The target is a nuclear transport factor 2 family protein from unclassified Sorangiineae, with the sequence: MNDPSPTLDPLSVAHRLYEAFRRGDGAALFALLHPDFTGYVSDGMPMAVGGAVPDRQHMLRVWGTIAAEYAVRPIPGEFIRADASRIVVLGHYCGSGLRKGGGGPIRAVFAHILDIRDNAIVSLKQITDTASWSV

The starting design is a 65-residue minibinder, with the sequence: MSELEKKFADIVLALFKIGIKGKEAFIIAYKVFKEMYKDELEKDDSITKEELEKIFKEVEKEYYN

Here is the predicted structure of the unmutated complex.
Amino acid sequence: MNDPSPTLDPLSVAHRLYEAFRRGDGAALFALLHPDFTGYVSDGMPMAVGGAVPDRQHMLRVWGTIAAEYAVRPIPGEFIRADASRIVVLGHYCGSGLRKGGGGPIRAVFAHILDIRDNAIVSLKQITDTASWSV
Amino acid sequence: MSELEKKFADIVLALFKIGIKGKEAFIIAYKVFKEMYKDELEKDDSITKEELEKIFKEVEKEYYN
Repeated sequence: MNDPSPTLDPLSVAHRLYEAFRRGDGAALFALLHPDFTGYVSDGMPMAVGGAVPDRQHMLRVWGTIAAEYAVRPIPGEFIRADASRIVVLGHYCGSGLRKGGGGPIRAVFAHILDIRDNAIVSLKQITDTASWSV
Repeated sequence: MSELEKKFADIVLALFKIGIKGKEAFIIAYKVFKEMYKDELEKDDSITKEELEKIFKEVEKEYYN
């Protein structure tokens, strides 16, 4: 049995996620997702991306689909330790909105419920005010 | 206040600290709470949405006092 890398504090894993988003680093985003990853994105998100996300490849595809149409980033505000392996992050998606124009800037509240295992995110559930995305 | 109700209050307080308030804050707190503690809530049917609204108002009053 191999001795894996030192176990990171789940809070540190959570912070790394938003660092990767800030830099637009798709390789770092993918590396943070556990091979067994599953996710959920709020019903009513634009671009037909809402609902269950079956694996980490699909999570990258959801993020890529949104990033292609919207200039927004998730800006974390509060990190809550819900238990030993679960971090809840509250914040806002912020940015200039649709890249083609025709709408105003976006500031949409979010909650990300992160389950962390093996120094990686094994589950991400996103709750957001989807009405704020249709500006 | 029960332990679960204290957890809900903590979520509400965190939302207020990042500038989310009013009805929006309650809606988000309620959804987050239900997801975070769904297993516990399946075993404990004494916590109602109405009681959570009451807790929300109490936290709101104390935070914005």

The site lies almost entirely on the target's β-strands. It includes the nonpolar residues Ile80, Ala82, Val88, Leu90, Val109, Ala111, Ile113 and Ile127, the glycines Gly77 and Gly91, and the charged residues Glu78, Arg86, Arg107 and Lys125, with Asp129 in a loop. All structures and binding outcomes here are computer predictions, based on a model's assessment of the interface, and none is measured.

Each round mutates the template, meaning the best design so far. The first template is the starting design, which the model cannot place reliably on the target.

## Round 1: L15F, E24D, M36L

The predicted effect of combining L15F in the binder's first helix with E24D and M36L in its second is neutral for binding. All three keep their chemical class: two side chains stay hydrophobic and one stays acidic. Neither design has a dependable placement, so there are no contacts to compare, and the template stays.

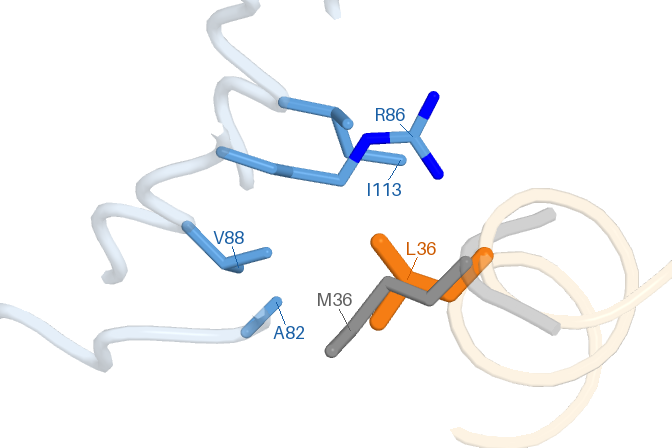
Close-up of M36L, with the old side chain in gray, the new one in orange, and target residues Ala82, Arg86, Val88 and Ile113 in blue. Throughout, dashed lines are the polar contacts of just the one model drawn; the discussion ignores those that don't recur across predictions.

## Round 2: I28A

Binding-wise, the I28A variant is predicted to be essentially unchanged. Alanine removes most of a branched hydrophobic side chain from the second helix. The binder's position remains uncertain, so this says little about what residue 28 might do in an interface, and the mutation is not kept.

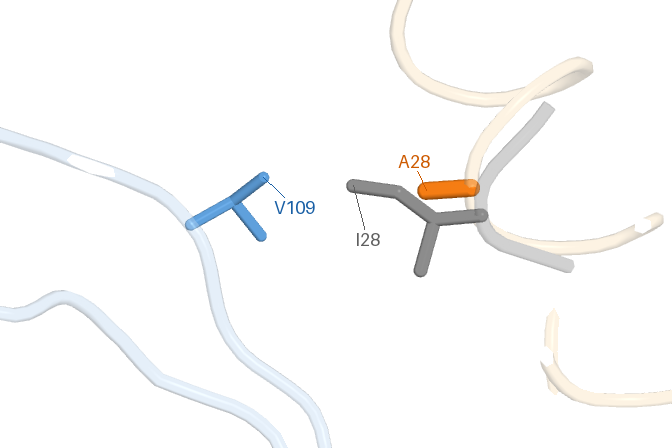
Close-up of I28A with target residue Val109.

## Round 3: V32E

V32E is likely a setback for modelled binding. It puts a carboxylate in place of a small hydrophobic group on the second helix. Burying a charge is generally costly, but neither design docks convincingly enough to show whether that happens here. Val32 stays.

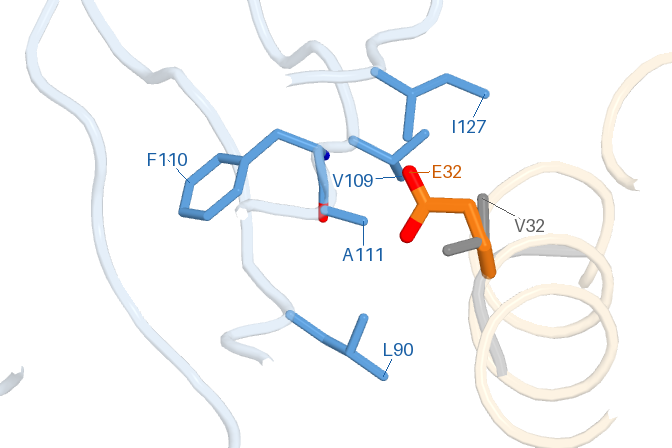
V32E, with the old binder laid onto the new pose, and target residues Leu90, Val109, Phe110, Ala111 and Ile127.

## Round 4: M36Y

Given M36Y, the model expects diminished binding. A flexible side chain on the second helix becomes a broad ring with a hydroxyl. Since leucine is tolerated here in round 1, tyrosine's shape or polarity may be the difficulty, though no trustworthy contacts support that inference. Met36 stays.

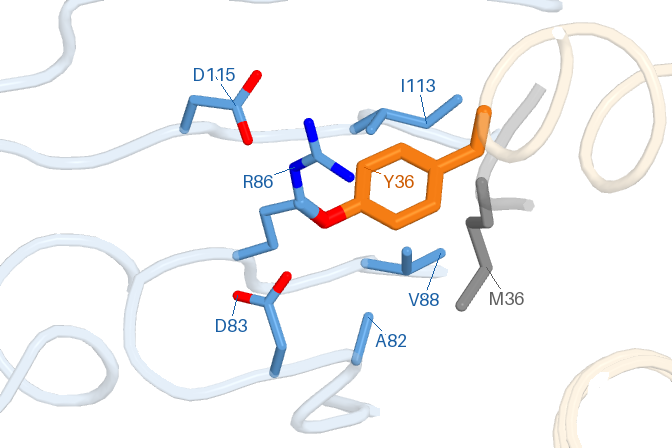
M36Y with target residues Ala82, Asp83, Arg86, Val88, Ile113 and Asp115.

## Round 5: K17L, E24A, Y37V

The computed effect of K17L, E24A and Y37V together is unfavorable for binding. The binder loses a positive charge from its first helix, and a negative charge and an aromatic ring from its second. With the docking unresolved, the loss cannot be traced to any one mutation, and all are dropped.

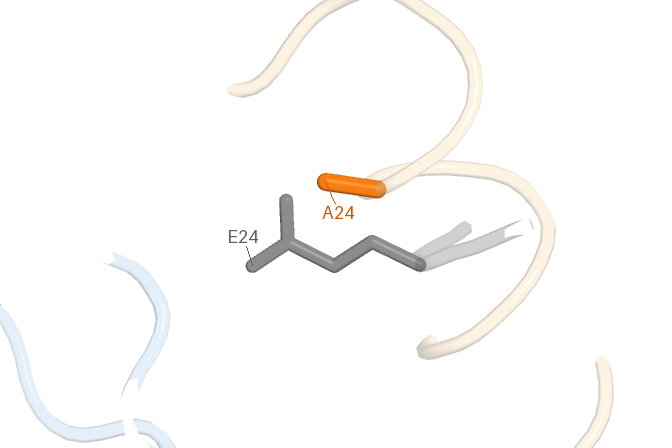
E24A, with the old binder laid onto the new pose and no target residue near enough to draw.

## Round 6: I28V, E35Y, K38H

In predicted binding, the variant carrying I28V, E35Y and K38H is impaired. Along the second helix, it shortens one hydrophobic side chain and swaps two charged ones for rings. The model finds no settled arrangement that could explain the result, and the starting design remains the template.

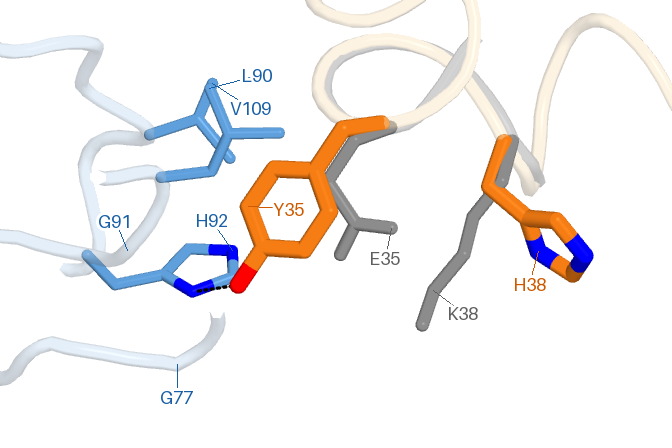
E35Y and K38H, with the old binder laid onto the new pose, and target residues Gly77, Leu90, Gly91, His92 and Val109.

## Round 7: M36L

M36L alone is likely a wash for predicted binding. Leucine and methionine are both nonpolar and similar in volume, and the result agrees with round 1. The binder's placement is still unreliable, and the template is unchanged.

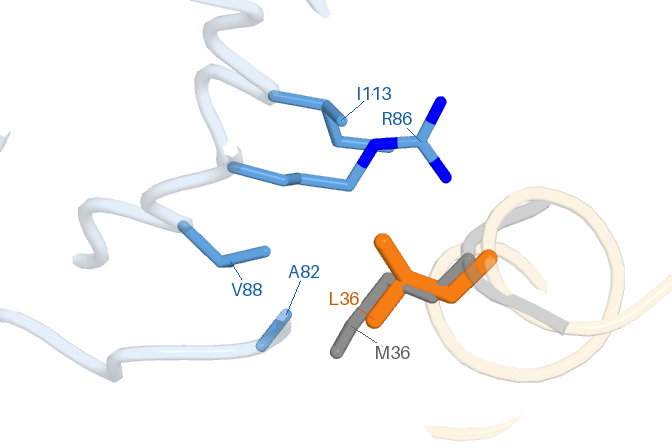
M36L with target residues Ala82, Arg86, Val88 and Ile113.

## Round 8: I18T, E24S, I28V

Given I18T, E24S and I28V, the model expects greatly improved binding, and it now gives the binder a defined position. Thr18, on the first helix, rests against the target's Gly77, Glu78 and Leu90. On the second helix, Ser24 touches and hydrogen-bonds to the target's Asp129, while Val28 meets its Val109 and Thr128.

Each change has a plausible benefit. Threonine is smaller and more polar than isoleucine, which may suit the exposed backbone around a glycine. Serine removes a negative charge that could repel Asp129, and valine may let the helix sit closer. The round does not separate these contributions, and all three mutations enter the template.

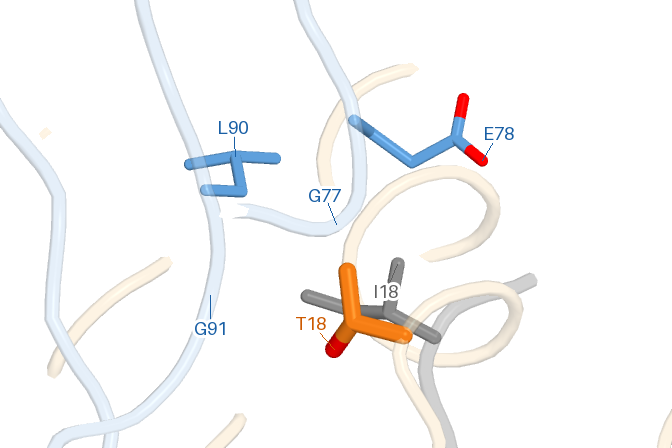
I18T with target residues Gly77, Glu78, Leu90 and Gly91.

## Round 9: T18A

The predicted effect of T18A is strongly unfavorable for binding. Threonine lies against the target's Gly77, Glu78 and Leu90, whereas with alanine the whole binder loses its defined position. The hydroxyl, the methyl group or both therefore seem important to the fit. Thr18 is retained.

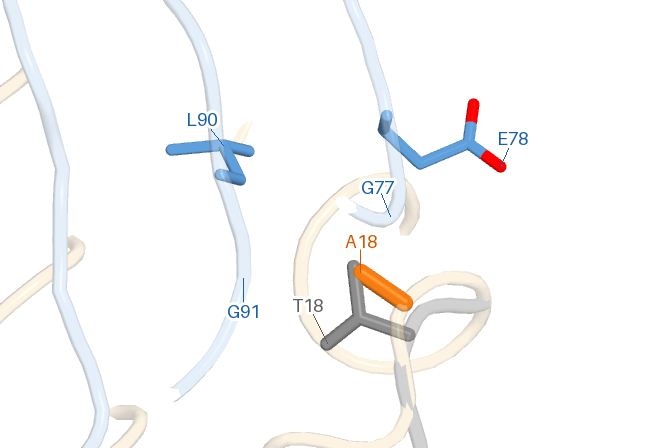
T18A, with the variant laid onto the earlier design's pose, and target residues Gly77, Glu78, Leu90 and Gly91.

## Round 10: K31T

Binding-wise, the K31T variant is severely impaired in the model. Both side chains reach from the second helix to the target's Ile127, so the contacts alone do not explain the loss. Lysine's long hydrocarbon stem may cover Ile127 better, and β-branched threonine is generally less comfortable in a helix. Lys31 stays.

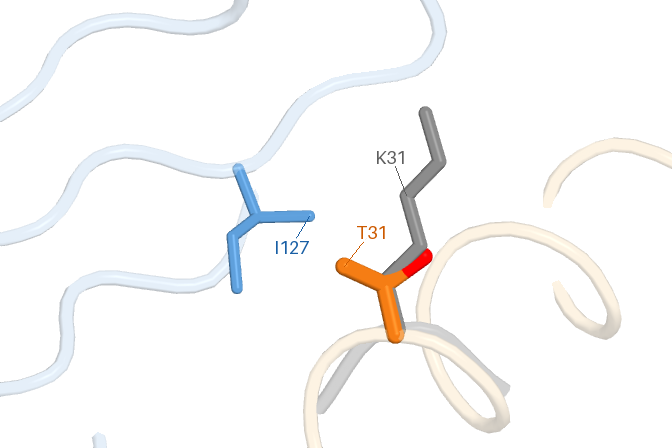
K31T with target residue Ile127.

## Round 11: M36A

M36A is likely an improvement in modelled binding. Met36 leans on the target's Val88, while Ala36 instead makes a backbone hydrogen bond with its Arg86, and the neighboring binder residue Tyr37 gains contact with the target's Ala82. Further along the helix, Ser24 loses its hydrogen bond and contact with the target's Asp129, and Val28 draws back from its Val109.

The pattern suggests that the second helix shifts, trading contacts at one end for contacts at the other. A mutation can thus matter several turns away. Ala36 joins the template.

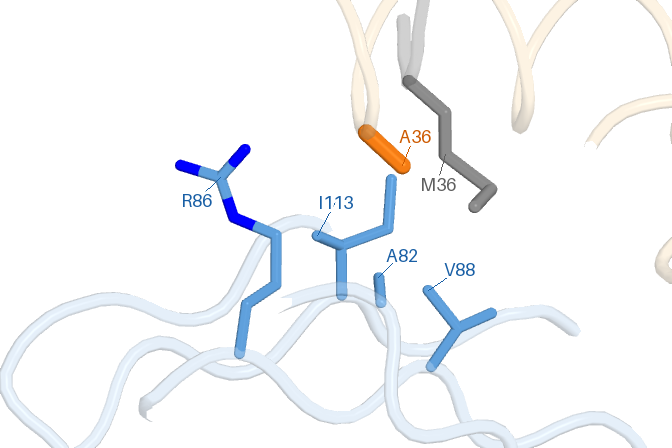
M36A with target residues Ala82, Arg86, Val88 and Ile113.

## Round 12: E35N

Given E35N, the model expects sharply diminished binding. Glu35, on the second helix, lies against the target's Ile113 and Lys125 and forms a salt bridge with the lysine. Asparagine is shorter and uncharged, and the variant can no longer be placed reliably. Glutamate's charge and reach probably help hold the helix in position, and it is kept.

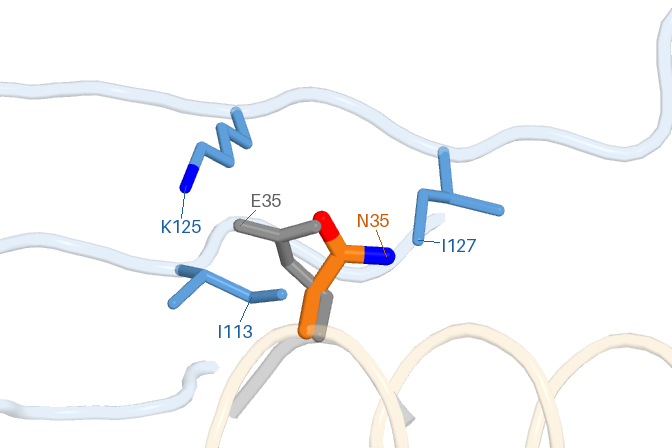
E35N with target residues Ile113, Lys125 and Ile127.

## Round 13: A14E, L15K, K17A

The computed effect of A14E, L15K and K17A, all on the first helix, is highly unfavorable for binding. In the template, Ala14 touches the target's Glu78 and Ile80, Leu15 its Leu90, and Lys17 its Glu78. The variant has no dependable docking.

In the template's arrangement, these mutations would bring an acid near Glu78, set a charge against Leu90 and remove a positive neighbor of Glu78. Any of these could contribute, and none is carried forward.

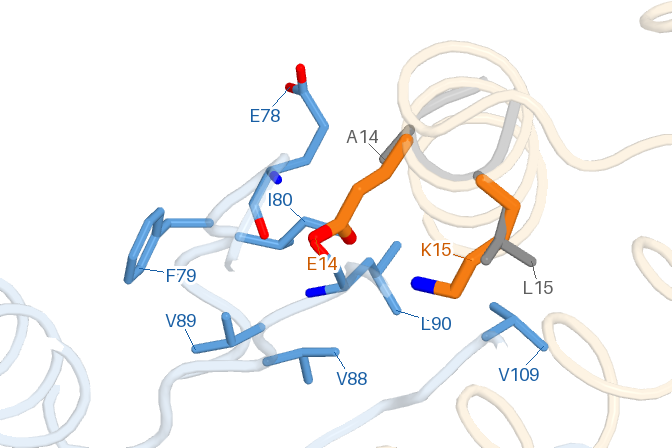
A14E and L15K, with the variant laid onto the earlier design's pose, and target residues including Glu78, Ile80, Val88, Leu90 and Val109.

## Round 14: A36L

Binding-wise, the A36L variant is predicted to be about the same. Leu36 contacts the target's Val88 and Ile113, but the backbone hydrogen bond to its Arg86 goes, as does the contact between binder Tyr37 and target Ala82. In return, binder Ser24 recovers its hydrogen bond to target Asp129, and binder Val28 its contact with target Val109.

This largely reverses the trade of round 11 at no clear cost, so small size alone cannot explain alanine's advantage over methionine. The helix appears to have two comparable ways of sitting. Ala36 remains in the template.

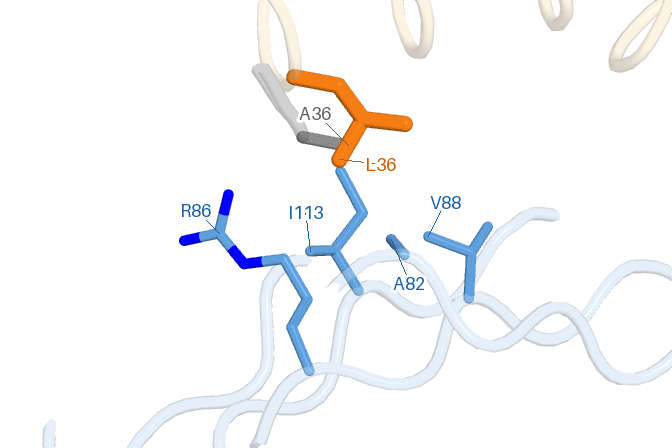
A36L with target residues Ala82, Arg86, Val88 and Ile113.

## Round 15: K17E, V28F, V32L

The combination of K17E, V28F and V32L is likely a major setback for predicted binding. Where Val28 only grazes the target's Val109 and Ile127, Phe28 engages both, along with Phe110, Ala111 and Thr128. Leu32 keeps valine's contact with the target's Val88 and also reaches its Leu90, Ala111 and Ile113. Meanwhile, Glu17 puts a negative charge beside the target's Glu78, and binder Thr18 loses touch with target Gly77.

Touching more of the target need not mean fitting it better. Charge repulsion, extra bulk that displaces the first helix, or both could be responsible. The template stays.

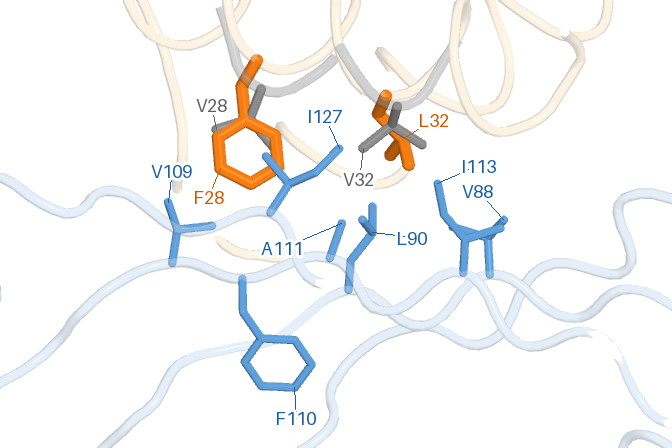
V32L and V28F with target residues Val88, Leu90, Val109, Phe110, Ala111, Ile113 and Ile127.

## Round 16: I20A

Given I20A, the model expects improved binding. Residue 20 sits in the loop between the binder's first two helices and touches the target's Val109 both before and after. The gains appear nearby: binder Thr18 reaches target Gly91, Ser24 regains contact with target Asp129, and Val28 settles against target Val109.

A reasonable inference is that trimming the loop side chain lets this end of the binder approach the strands more closely. Ala20 enters the template.

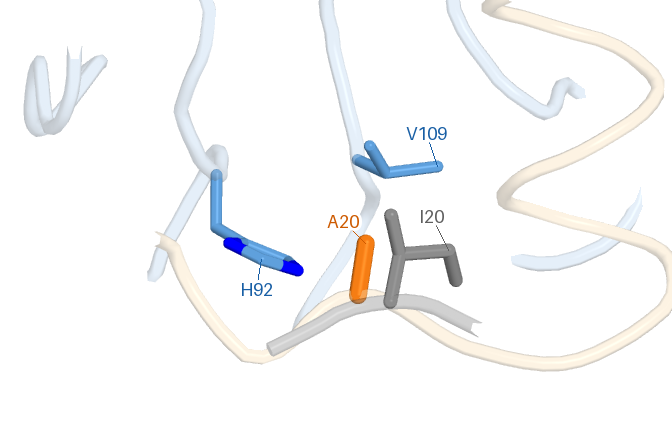
I20A with target residues His92 and Val109.

## Round 17: L15F

The predicted effect of L15F is unfavorable for binding. Phe15 keeps leucine's contact with the target's Leu90 and extends to its Val109 and Phe110, and binder Val28 picks up target Asp129. However, binder Thr18 loses a backbone hydrogen bond to target Arg107, and binder Val32 parts from target Val88.

The ring may wedge the surfaces out of their earlier fit. Its apparent harmlessness in round 1 could reflect the lack of a settled interface to disturb. Leu15 stays.

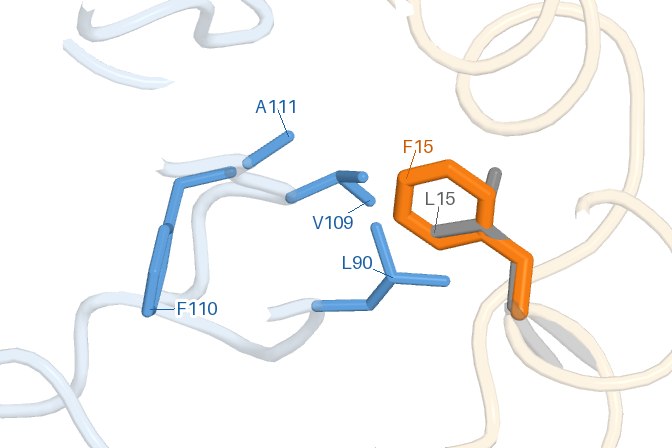
L15F with target residues Leu90, Val109, Phe110 and Ala111.

## Round 18: Y37M

In modelled binding, the Y37M variant is greatly impaired. Tyr37 rests on the target's Ala82, while methionine finds no consistent partner. Binder Ser24 gains contact with target Val109, but Val32 loses the target's Val88 and Ala111, and Thr18 loses its backbone hydrogen bond to target Arg107. Such widespread changes suggest that the tyrosine helps orient the whole binder, and it is kept.

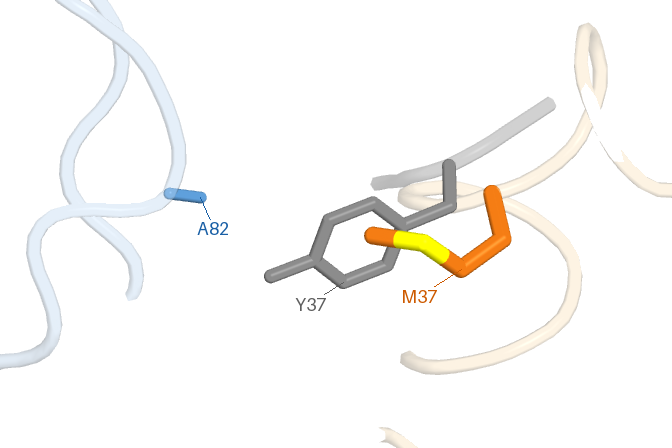
Y37M with target residue Ala82.

## Round 19: A14P, K31A, V32L

Together, A14P, K31A and V32L are likely a large setback for computed binding. Pro14 keeps alanine's contacts with the target's Glu78 and Ile80 and adds Leu90. Ala31 still touches the target's Ile127, and Leu32 retains its Val88, Ile113 and Ile127 but loses Ala111. The backbone hydrogen bonds from binder Thr18 and Ala36 to target Arg107 and Arg86 disappear, and binder Tyr37 leaves target Ala82.

Proline may distort the first helix, alanine offers less surface than lysine, and leucine may crowd the interface. Their effects cannot be separated, and none is kept.

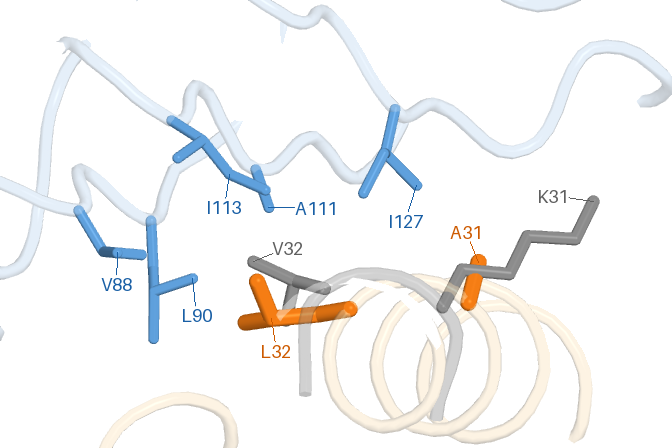
V32L and K31A with target residues Val88, Leu90, Ala111, Ile113 and Ile127.

## The resulting design

The best design is the template from round 16, with the sequence: MSELEKKFADIVLALFKTGAKGKSAFIVAYKVFKEAYKDELEKDDSITKEELEKIFKEVEKEYYN

It carries I18T, I20A, E24S, I28V and M36A. Its predicted binding is far better than that of the starting design, and the model is confident of its interface.

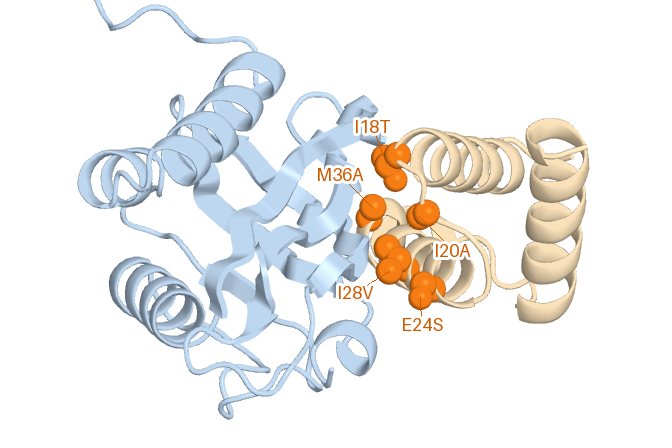
The whole final complex, with the target in pale blue, the binder in pale orange, and side chains that differ from the start as orange spheres.

The predictions favor modest hydrophobic side chains laid across the target's strands. On the first helix, Ala14 meets target Glu78 and Ile80, and Leu15 meets target Leu90. On the second, Val28 and Val32 between them cover target Val88, Val109, Ala111, Ile113 and Ile127. Single mutations support threonine over alanine at binder position 18, alanine over isoleucine at 20, lysine over threonine at 31, and tyrosine over methionine at 37. Position 36 does about equally well with alanine or leucine.

Around this nonpolar center, the predictions favor complementary polar groups, most clearly binder Glu35 paired with target Lys125. Binder Lys17 beside target Glu78 and binder Ser24 bonded to target Asp129 fit the same picture, though neither is tested alone. Binder Lys38 lies near the like charge of target Lys125, at an unknown cost.

The changes to avoid are trimming Thr18, replacing Glu35 with a short neutral residue, putting threonine at 31, giving up the ring at 37, and enlarging Leu15 to phenylalanine. With less certainty, because they come from combined mutations or unresolved docking, the predictions also disfavor charges at 14, 15 or 32, an acid at 17, proline at 14, and extra bulk at 28 and 32.